# Fitting an antibody to a charged helical surface

The site on the putative catabolite repression HPr-like protein of Kyrpidia spormannii posed a problem of mixed chemistry. Its helices displayed arginines and acidic side chains among hydrophobic ones, so a binder had to cover nonpolar surface while compensating the charges it removed from water.

Target sequence: MMTVQYLYSETVTVQRALTPEQTLEIVRMATRYDSEIQFRKYFFQGEAPLGGLTREANGKSVLGMLSLNLAKGDRVEIMTYGTDGDVALRTMVDFLQET

Starting antibody Fv: VH: EVQLVQSGAEVKKPGASVKVSCKASGYTSTFSYVYWVRQAPGQGLEWIGEIFALTRRTNFNEKFKSRATLTVDTSTSTAYLELSSLRSEDTAVYYCARYLSGDYWGQGTLVTVSS VL: DIQMTQSPSSLSASVGDRVTITCKASQNVEVFVAWFQQKPGKAPKGLIYSASFLQSGVPSRFSGSGSGTDFTLTISSLQPEDFATYYCQQDLYLPSTFGQGTKVEIK

The predicted pose of the binder on its target:
């Protein structure tokens, strides 16, 4: 039997300053999903992307996620891959969008 | 502040089922987990399983997976644990707890299984 | 399953003493350790989550530290209401597991 897996992604603007404890909550939620979860932070100059500059972290890595230093206004792409990737993506997006 | 209020004590015979309720009052978030823990008389704490309120996804301690069911009714802010095929060793206090930026516990429900 | 081993299993102390309880995980659990207080006949009460974050409403005399496998709960100046049994819990790997408890008694 062949299992179909999809890549899901969504870019969001972080709606609130995330404390270290809120970042750890993202990691804790992420560890409950089988899918791979990657966060990619984009850097912009005004409205334009800054030369493709990004910083990436595995959503299941404490050190990786803390290093992103996610703050209000940051543009972040969340990418998930796996059989529960759509639910994982929705959970991460909704958490980042909660004000 | 979240308060969790559980249903009252139950006495059951071996082979029966029990359903324990856990009602949240005050503000709650869908990003919270409701988890269940039991404590047999004079014993430590044993994790049974969890349910994520937003997605209703569940995870179980393998020991209980075949006999335990976790559900949430969001309209009443109530979580449920149902444990079937009860045995005398299932006699314990059953707690619900809610995690989001800390752990909040219900008062416990004594389930006694005896013939 | 990850074993959480607490030390000591019991201790006697006086009001005003500094109390330290340790918890050792059998594998790296990063920072995903919580500490609970339980009094006889009562439900556990959350004190510390994610190794070092004080839960809302918990007195500042309680603190937690550690990462990886070694974790510590400290009560800086023991009060009469602090005599209880204390548990640690790891919550990174499923099933979530608890330490065996540390009973803190009046000397």
């Amino acid at each position: 039997m062949m299992t179909v897996q999809y890549l899901y992604s969504e870019t969001v603007t972080v709606q609130r300053a995330l404390t270290p404890e809120q970042t750890l909550e993202i990691v804790r939620m992420a560890t409950r999903y089988d899918s791979e979860i990657q966060f990619r932070k984009y850097f912009f100059q005004g409205e334009a992307p800054l030369g493709g500059l990004t910083r990436e972290a595995n959503g299941k890595s404490v050190l990786g996620m803390l290093s992103l230093n996610l703050a209000k206004g940051d543009r972040v792409e969340i990418m998930t891959y796996g059989t529960d990737g759509d639910v994982a993506l929705r959970t991460m997006v909704d958490f980042l969008q909660e004000t | 502040e979240v308060q969790l209020v559980q249903s009252g004590a139950e006495v059951k015979k071996p082979g029966a089922s029990v359903k324990v309720s856990c009602k949240a009052s005050g503000y709650t978030s869908t990003f919270s987990y409701v988890y269940w823990v039991r404590q047999a008389p004079g014993q430590g704490l044993e994790w049974i399983g969890e349910i994520f309120a937003l997605t209703r996804r569940t995870n179980f301690n393998e020991k209980f997976k075949s006999r335990a069911t976790l559900t949430v009714d969001t309209s009443t802010s109530t979580a449920y644990l149902e444990l079937s095929s009860l045995r005398s060793e299932d006699t314990a206090v059953y707690y619900c707890a809610r995690y989001l930026s800390g752990d909040y516990w219900g008062q416990g429900t004594l389930v006694t299984v005896s013939s | 399953d990850i074993q959480m081993t607490q030390s000591p299993s019991s201790l006697s102390a006086s009001v005003g003493d500094r109390v330290t309880i340790t918890c050792k995980a059998s594998q790296n659990v990063e920072v995903f350790v919580a500490w609970f207080q339980q009094k006889p006949g009562k439900a556990p009460k959350g004190l510390i989550y994610s190794a070092s974050f004080l839960q809302s409403g918990v007195p500042s005399r309680f603190s937690g530290s550690g990462s990886g496998t070694d974790f510590t709960l400290t009560i800086s100046s023991l009060q009469p209401e602090d005599f209880a049994t204390y548990y640690c819990q790891q919550d990174l790997y499923l099933p979530s597991t608890f330490g065996q408890g540390t009973k803190v008694e009046i000397k």

All structures and binding effects here came from computation rather than measurement. Residues are numbered sequentially along each chain, not by an antibody scheme. Each mutant was compared with the parent, meaning the best design up to that point.

## The heavy-chain CDR-H2 and CDR-H3 loops

Heavy-chain Ala53→Ile with Ser101→Leu was a predicted gain for binding, and this mutant became the parent. In CDR-H3, Ser101 had hydrogen-bonded to target Glu25 through both side chain and backbone, whereas leucine rested against target Glu21. Position 53, in CDR-H2, made no lasting contact either way. Covering the carbon stem of a glutamate may have been worth more than exposed hydrogen bonds, although neither mutation was tested alone.

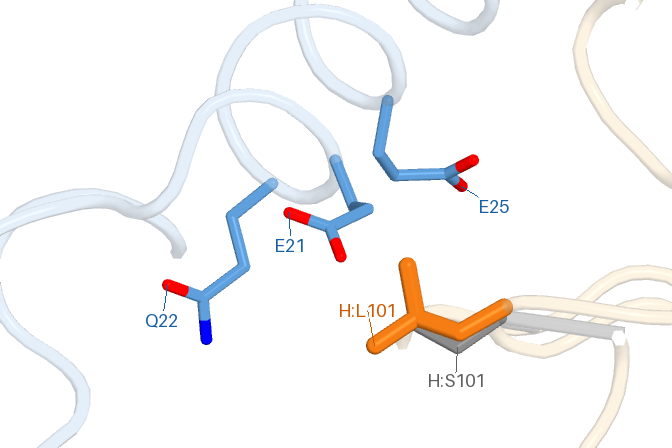
Heavy-chain Ser101→Leu is shown with the old side chain in gray, the new one in orange, and target Glu21, Gln22 and Glu25 in blue. Each close-up shows one of several predicted models, with close polar atoms joined by dashes; some don't hold up in repeat predictions, and the text doesn't count them.

## The light-chain loops and CDR-H1

Light-chain Ser50→Trp, Phe53→Lys and Leu92→Thr, set against the parent, left a large predicted advantage with the parent. In CDR-L2, tryptophan reached target Glu21 and Leu24 where serine had only grazed Leu24, but lysine gave up the phenylalanine's hold on both. In CDR-L3, threonine merely brushed target Thr31, which leucine had covered. The added bulk apparently could not repay the packing lost.

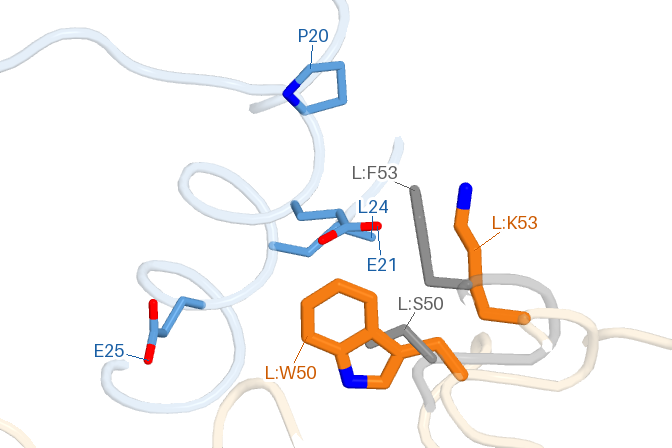
Light-chain Ser50→Trp and Phe53→Lys are shown with target Pro20, Glu21, Leu24 and Glu25.

The mutant carrying heavy-chain Phe31→His with light-chain Phe32→Pro and Asp91→Trp was predicted to bind far less tightly than the parent. In CDR-H1, histidine kept target Asp94 and Phe95 but lost Met29 and Glu98. In CDR-L1, phenylalanine had spanned target Leu24, Val27, Arg28 and Val62, while proline reached only Val62. In CDR-L3, tryptophan lay against target Leu24 and Arg28 at the price of salt bridges to Arg28 and Arg32. Any of these losses could have mattered.

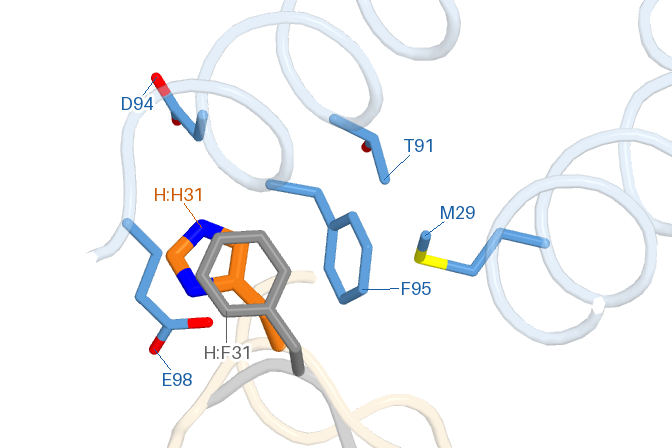
Heavy-chain Phe31→His is shown with target Met29, Asp94, Phe95 and Glu98.

## In and around CDR-H3

Introducing heavy-chain Tyr99→Asp gave looser predicted binding. The tyrosine had lain against target Glu25 and Arg28, and aspartate replaced this packing with a salt bridge to Arg28. A short carboxylate covers little surface and is costly to dehydrate, and nearby Glu25 may also have repelled it.

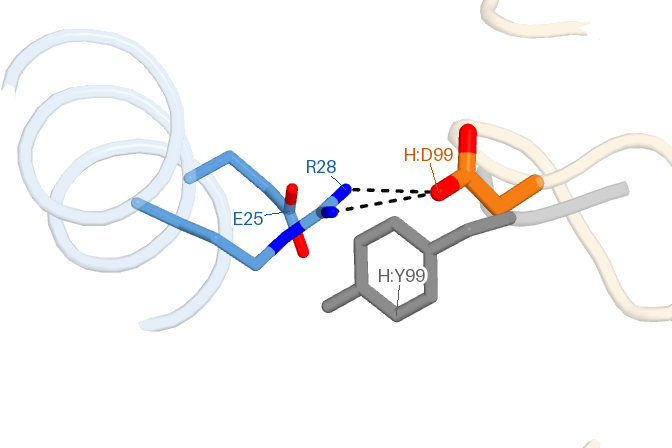
Heavy-chain Tyr99→Asp is shown with target Glu25 and Arg28.

Heavy-chain Asp103→Thr brought a predicted affinity gain and was carried forward. Neither residue steadily touched the target, although heavy-chain Leu100 now met target Glu25. Direct contacts did not explain the result; removing the charge may have altered how CDR-H3 sat.

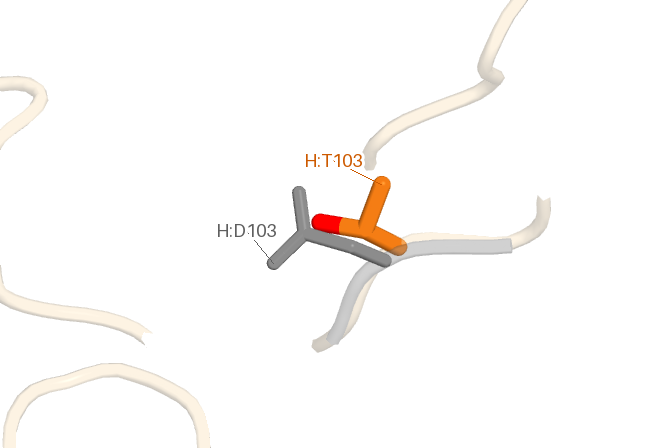
Heavy-chain Asp103→Thr is shown with no target residue near enough to draw.

Heavy-chain Arg56→Tyr and Leu100→Tyr with light-chain Glu30→Asp amounted to a computed gain, and all three entered the parent. Tyr100 kept the leucine's contact with target Glu25 and extended to Phe95. Position 56, in CDR-H2, stayed off the target, and either acid in CDR-L1 touched target Val62. Heavy-chain Phe31 and Leu54 also picked up target Met29 and Thr91, respectively. The new aromatic contact was a plausible contributor, but it was not isolated.

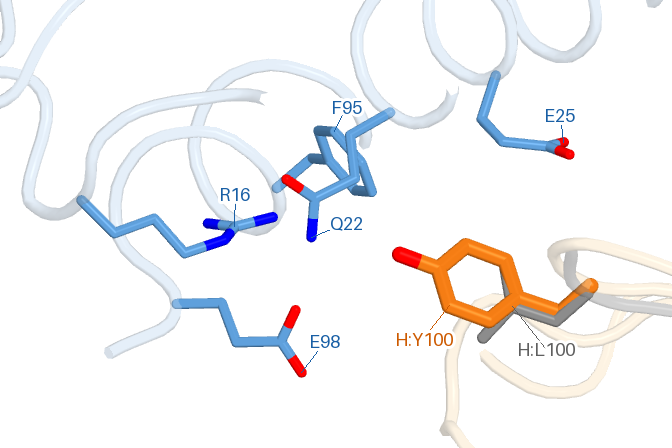
Heavy-chain Leu100→Tyr is shown with target Gln22, Glu25, Phe95 and Glu98.

## CDR-H1, CDR-H2 and CDR-L2

Between the parent and heavy-chain Phe31→Ile, Tyr35→Met and Arg57→Ile, the predicted advantage went to the parent. In CDR-H1, Ile31 retained target Phe95 and Glu98 but not Met29 or Asp94, and Met35 lost the tyrosine's hydrogen bond to target Arg28. In CDR-H2, Arg57 had paired with target Asp84, leaned on Tyr33 and hydrogen-bonded to the Arg32 backbone; isoleucine touched only target Val87. Nonpolar replacements probably served these polar partners poorly.

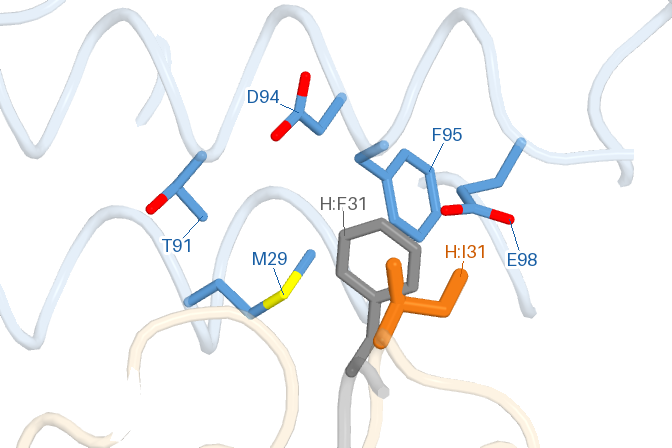
Heavy-chain Phe31→Ile is shown with target Met29, Asp94, Phe95 and Glu98.

The light-chain Phe53→Tyr mutant was modelled to bind about as tightly as the parent, which was retained. Both rings rested on target Glu21, so the added hydroxyl seemed to offer this CDR-L2 position little.

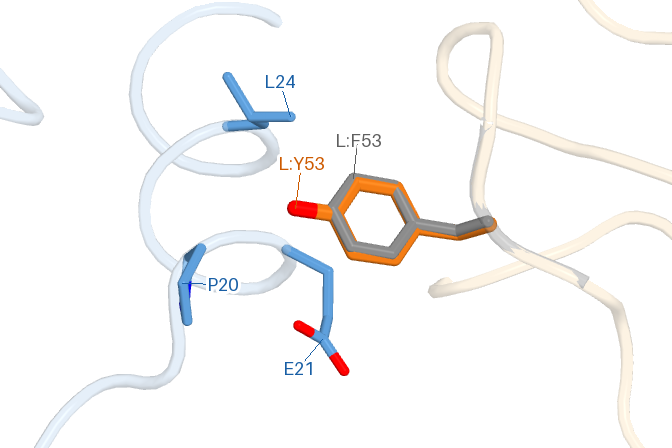
Light-chain Phe53→Tyr is shown with target Pro20, Glu21 and Leu24.

## CDR-H3 and CDR-L3 along the target helix

With heavy-chain Leu101→His and light-chain Asp91→Glu introduced, predicted binding became much looser. In this parent, Leu101 covered target Glu21, Gln22 and Glu25, and its backbone hydrogen-bonded to Glu25. Histidine engaged only Glu21, albeit with a hydrogen bond. Glu91 kept the salt bridge to target Arg28 but lost the one to Arg32, while heavy-chain Tyr33 and Tyr35 lost their hold on Arg28. Even with charge conserved, an extra methylene may have upset the network around the arginines.

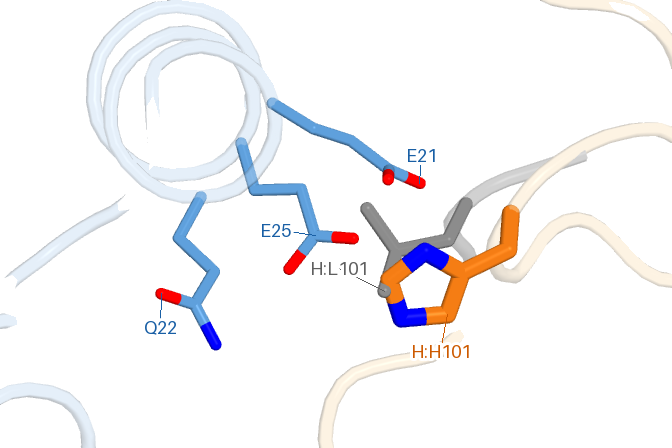
Heavy-chain Leu101→His is shown with target Glu21, Gln22 and Glu25.

Heavy-chain Tyr99→Met came out near parity in predicted affinity and was not adopted. Methionine still lay along target Arg28, but gave up the packing and hydrogen bond that tyrosine made with Glu25 in this parent. Those Glu25 contacts therefore appeared dispensable.

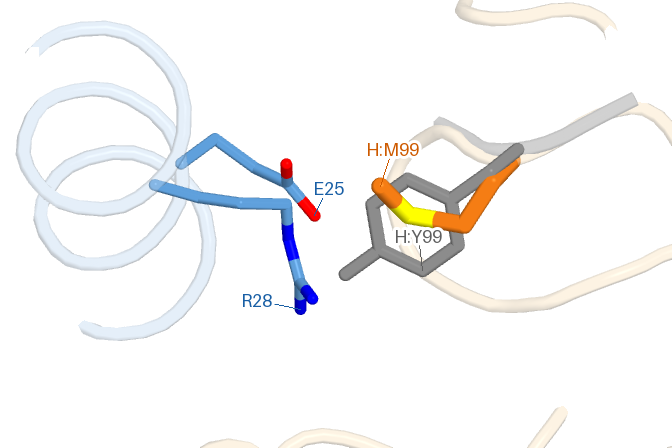
Heavy-chain Tyr99→Met is shown with target Glu25 and Arg28.

Heavy-chain Tyr99→His was a non-event for predicted binding, so tyrosine stayed. Histidine preserved the hydrogen bond to target Glu25 and the packing against Arg28, though not the packing against Glu25. Taken with methionine and aspartate, it suggested that this position needed an uncharged side chain large enough to lie against the arginine.

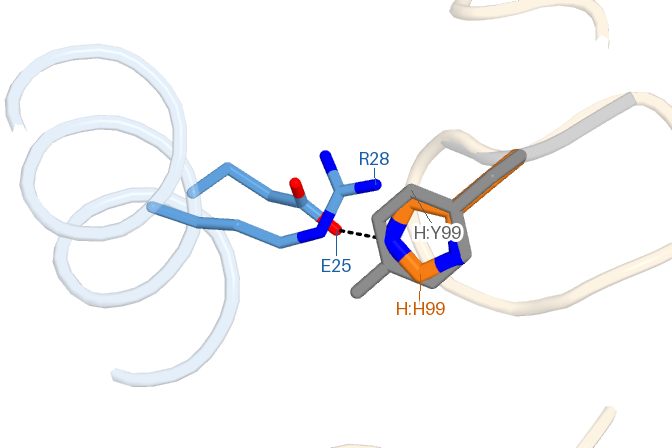
Heavy-chain Tyr99→His is shown with target Glu25 and Arg28.

Heavy-chain Tyr100→Lys with light-chain Leu94→Ser, compared with the parent, was at a large predicted disadvantage. Tyrosine had bridged target Glu25 and Phe95, whereas lysine only skimmed Glu25 and Glu98 despite its complementary charge. Serine lost the leucine's contact with target Arg32. Both mutations exchanged packing surface for a well-hydrated group, which probably explained the loss.

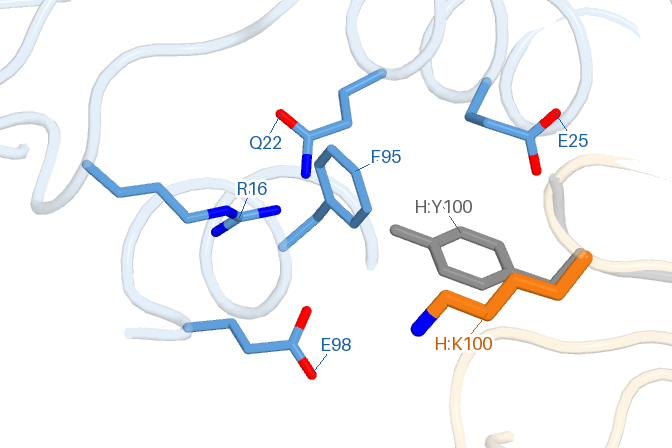
Heavy-chain Tyr100→Lys is shown with target Gln22, Glu25, Phe95 and Glu98.

## The heavy-chain side of the target arginines

The mutant with heavy-chain Tyr33→Trp, Tyr35→Phe and Tyr100→Asn was expected to bind far less tightly than the parent. In CDR-H1, Tyr33 had touched target Arg28, Met29 and Arg32, but the larger tryptophan reached only Arg32. Phe35 lacked the hydroxyl that had bonded to target Arg28, and Asn100 lost both target Glu25 and Phe95. Aromatic character alone evidently did not preserve the CDR-H1 contacts, though each mutation's share of the cost remained unknown.

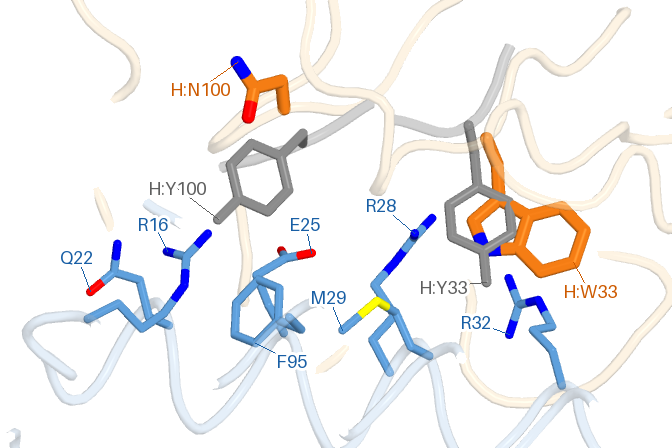
Heavy-chain Tyr33→Trp and Tyr100→Asn are shown with target Glu25, Arg28, Met29, Arg32 and Phe95.

Swapping charges in CDR-H2 through heavy-chain Glu50→Arg and Arg57→Glu gave much looser computed binding. Glu50 had formed a salt bridge with target Arg32, and arginine put a like charge beside it. Glu57 lost the bridge to target Asp84 and the bond to the Arg32 backbone, and scarcely reached target Tyr33 and Val87. Net charge was unchanged, so the placement of the charges was the likely cause.

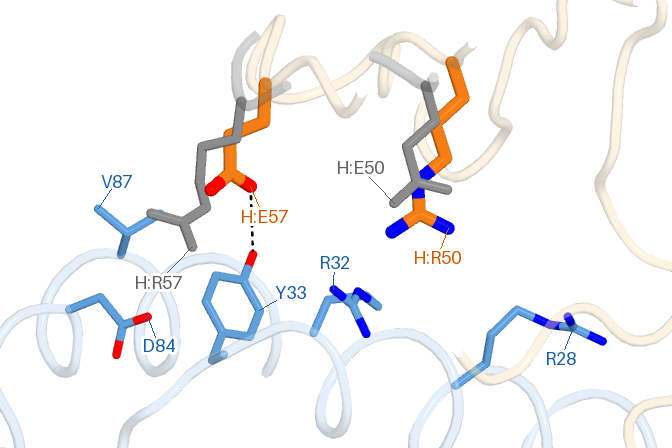
Heavy-chain Glu50→Arg and Arg57→Glu are shown with target Arg28, Arg32, Tyr33, Asp84 and Val87.

## Both ends of the target helix

Heavy-chain Asn59→His with light-chain Phe53→Leu and Leu92→Asn yielded roughly equal predicted affinity, and the parent stood. In CDR-H2, Asn59 had only grazed target Arg32, whereas histidine pressed against it and bonded to its backbone. Leu53 kept the contact with target Glu21, but Asn92 lost the leucine's packing on target Thr31 and its backbone hydrogen bond to Arg32. Gains and losses may have cancelled, or each may have been small.

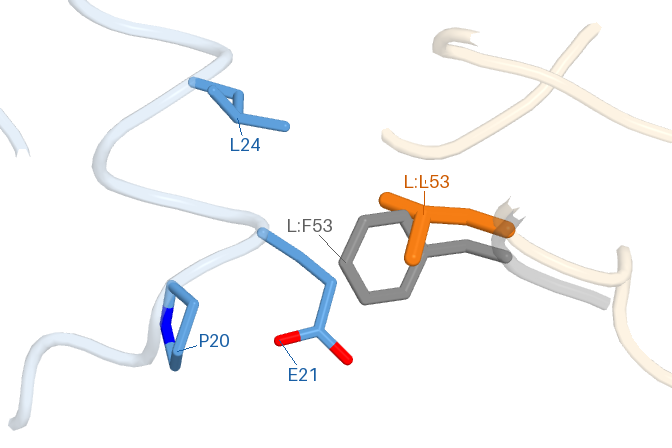
Light-chain Phe53→Leu is shown with target Pro20, Glu21 and Leu24.

Heavy-chain Leu101→Phe with light-chain Phe32→Leu and Phe53→Val was a predicted loss for binding. Phe101 covered the same target residues as leucine but lost the backbone bond to Glu25, and neighbouring Tyr100 came away from target Glu25 and Phe95. Leu32 kept target Arg28 while losing Leu24, Val27 and Val62, and Val53 still met target Glu21. Crowding in CDR-H3 and reduced coverage by CDR-L1 were both plausible causes.

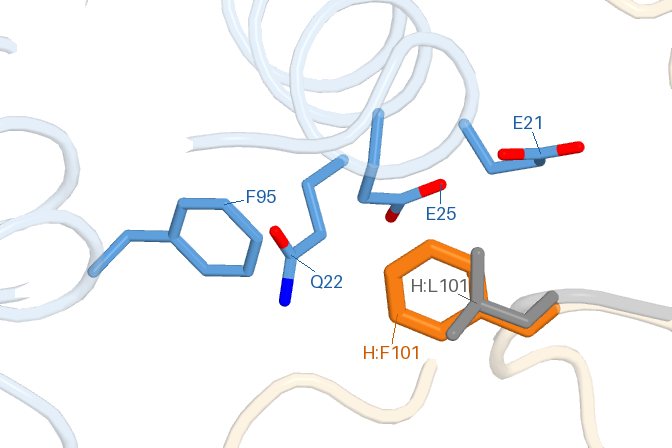
Heavy-chain Leu101→Phe is shown with target Glu21, Gln22, Glu25 and Phe95.

## The whole interface

The best design carried heavy-chain Ala53→Ile, Arg56→Tyr, Leu100→Tyr, Ser101→Leu and Asp103→Thr, together with light-chain Glu30→Asp. It was predicted to bind far better than the starting antibody, and its interface was modelled with confidence.

Final design: VH: EVQLVQSGAEVKKPGASVKVSCKASGYTSTFSYVYWVRQAPGQGLEWIGEIFILTYRTNFNEKFKSRATLTVDTSTSTAYLELSSLRSEDTAVYYCARYYLGTYWGQGTLVTVSS VL: DIQMTQSPSSLSASVGDRVTITCKASQNVDVFVAWFQQKPGKAPKGLIYSASFLQSGVPSRFSGSGSGTDFTLTISSLQPEDFATYYCQQDLYLPSTFGQGTKVEIK

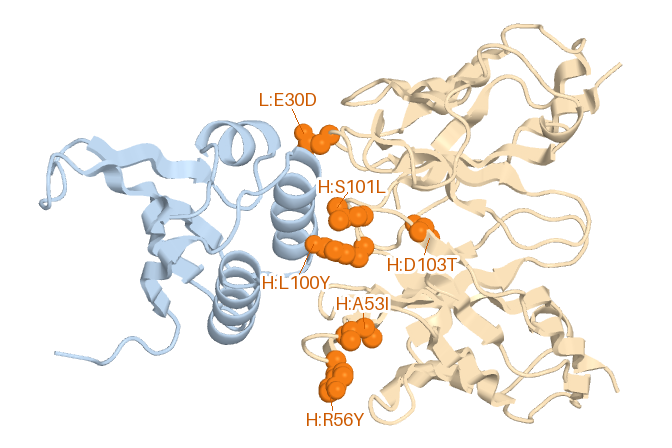
The final complex is shown with the target in pale blue, the binder in pale orange, and side chains that differ from the start as orange spheres.

The predictions favored precisely placed partners for the target's charges. Light-chain Asp91 paired with target Arg28 and Arg32, heavy-chain Glu50 with target Arg32, and heavy-chain Arg57 with target Asp84. Heavy-chain Tyr33 and light-chain Leu94 supplied packing around the arginines, and heavy-chain Tyr35 supplied a hydrogen bond.

Around this polar centre, they favored broad packing surfaces: light-chain Phe32 over target Leu24, Val27 and Val62, heavy-chain Phe31 and Tyr100 against target Phe95, and heavy-chain Leu101 along target Glu21, Gln22 and Glu25. Heavy-chain position 99 accepted tyrosine, methionine or histidine. Light-chain position 53 accepted phenylalanine, tyrosine or, alongside other mutations, leucine.

The predictions argued against reversing the CDR-H2 charges, enlarging light-chain Asp91, shrinking the main aromatic contacts, or giving up packing merely to add a complementary charge. Most of these lessons came from combined mutations, so they applied more firmly to the overall pattern than to any single residue.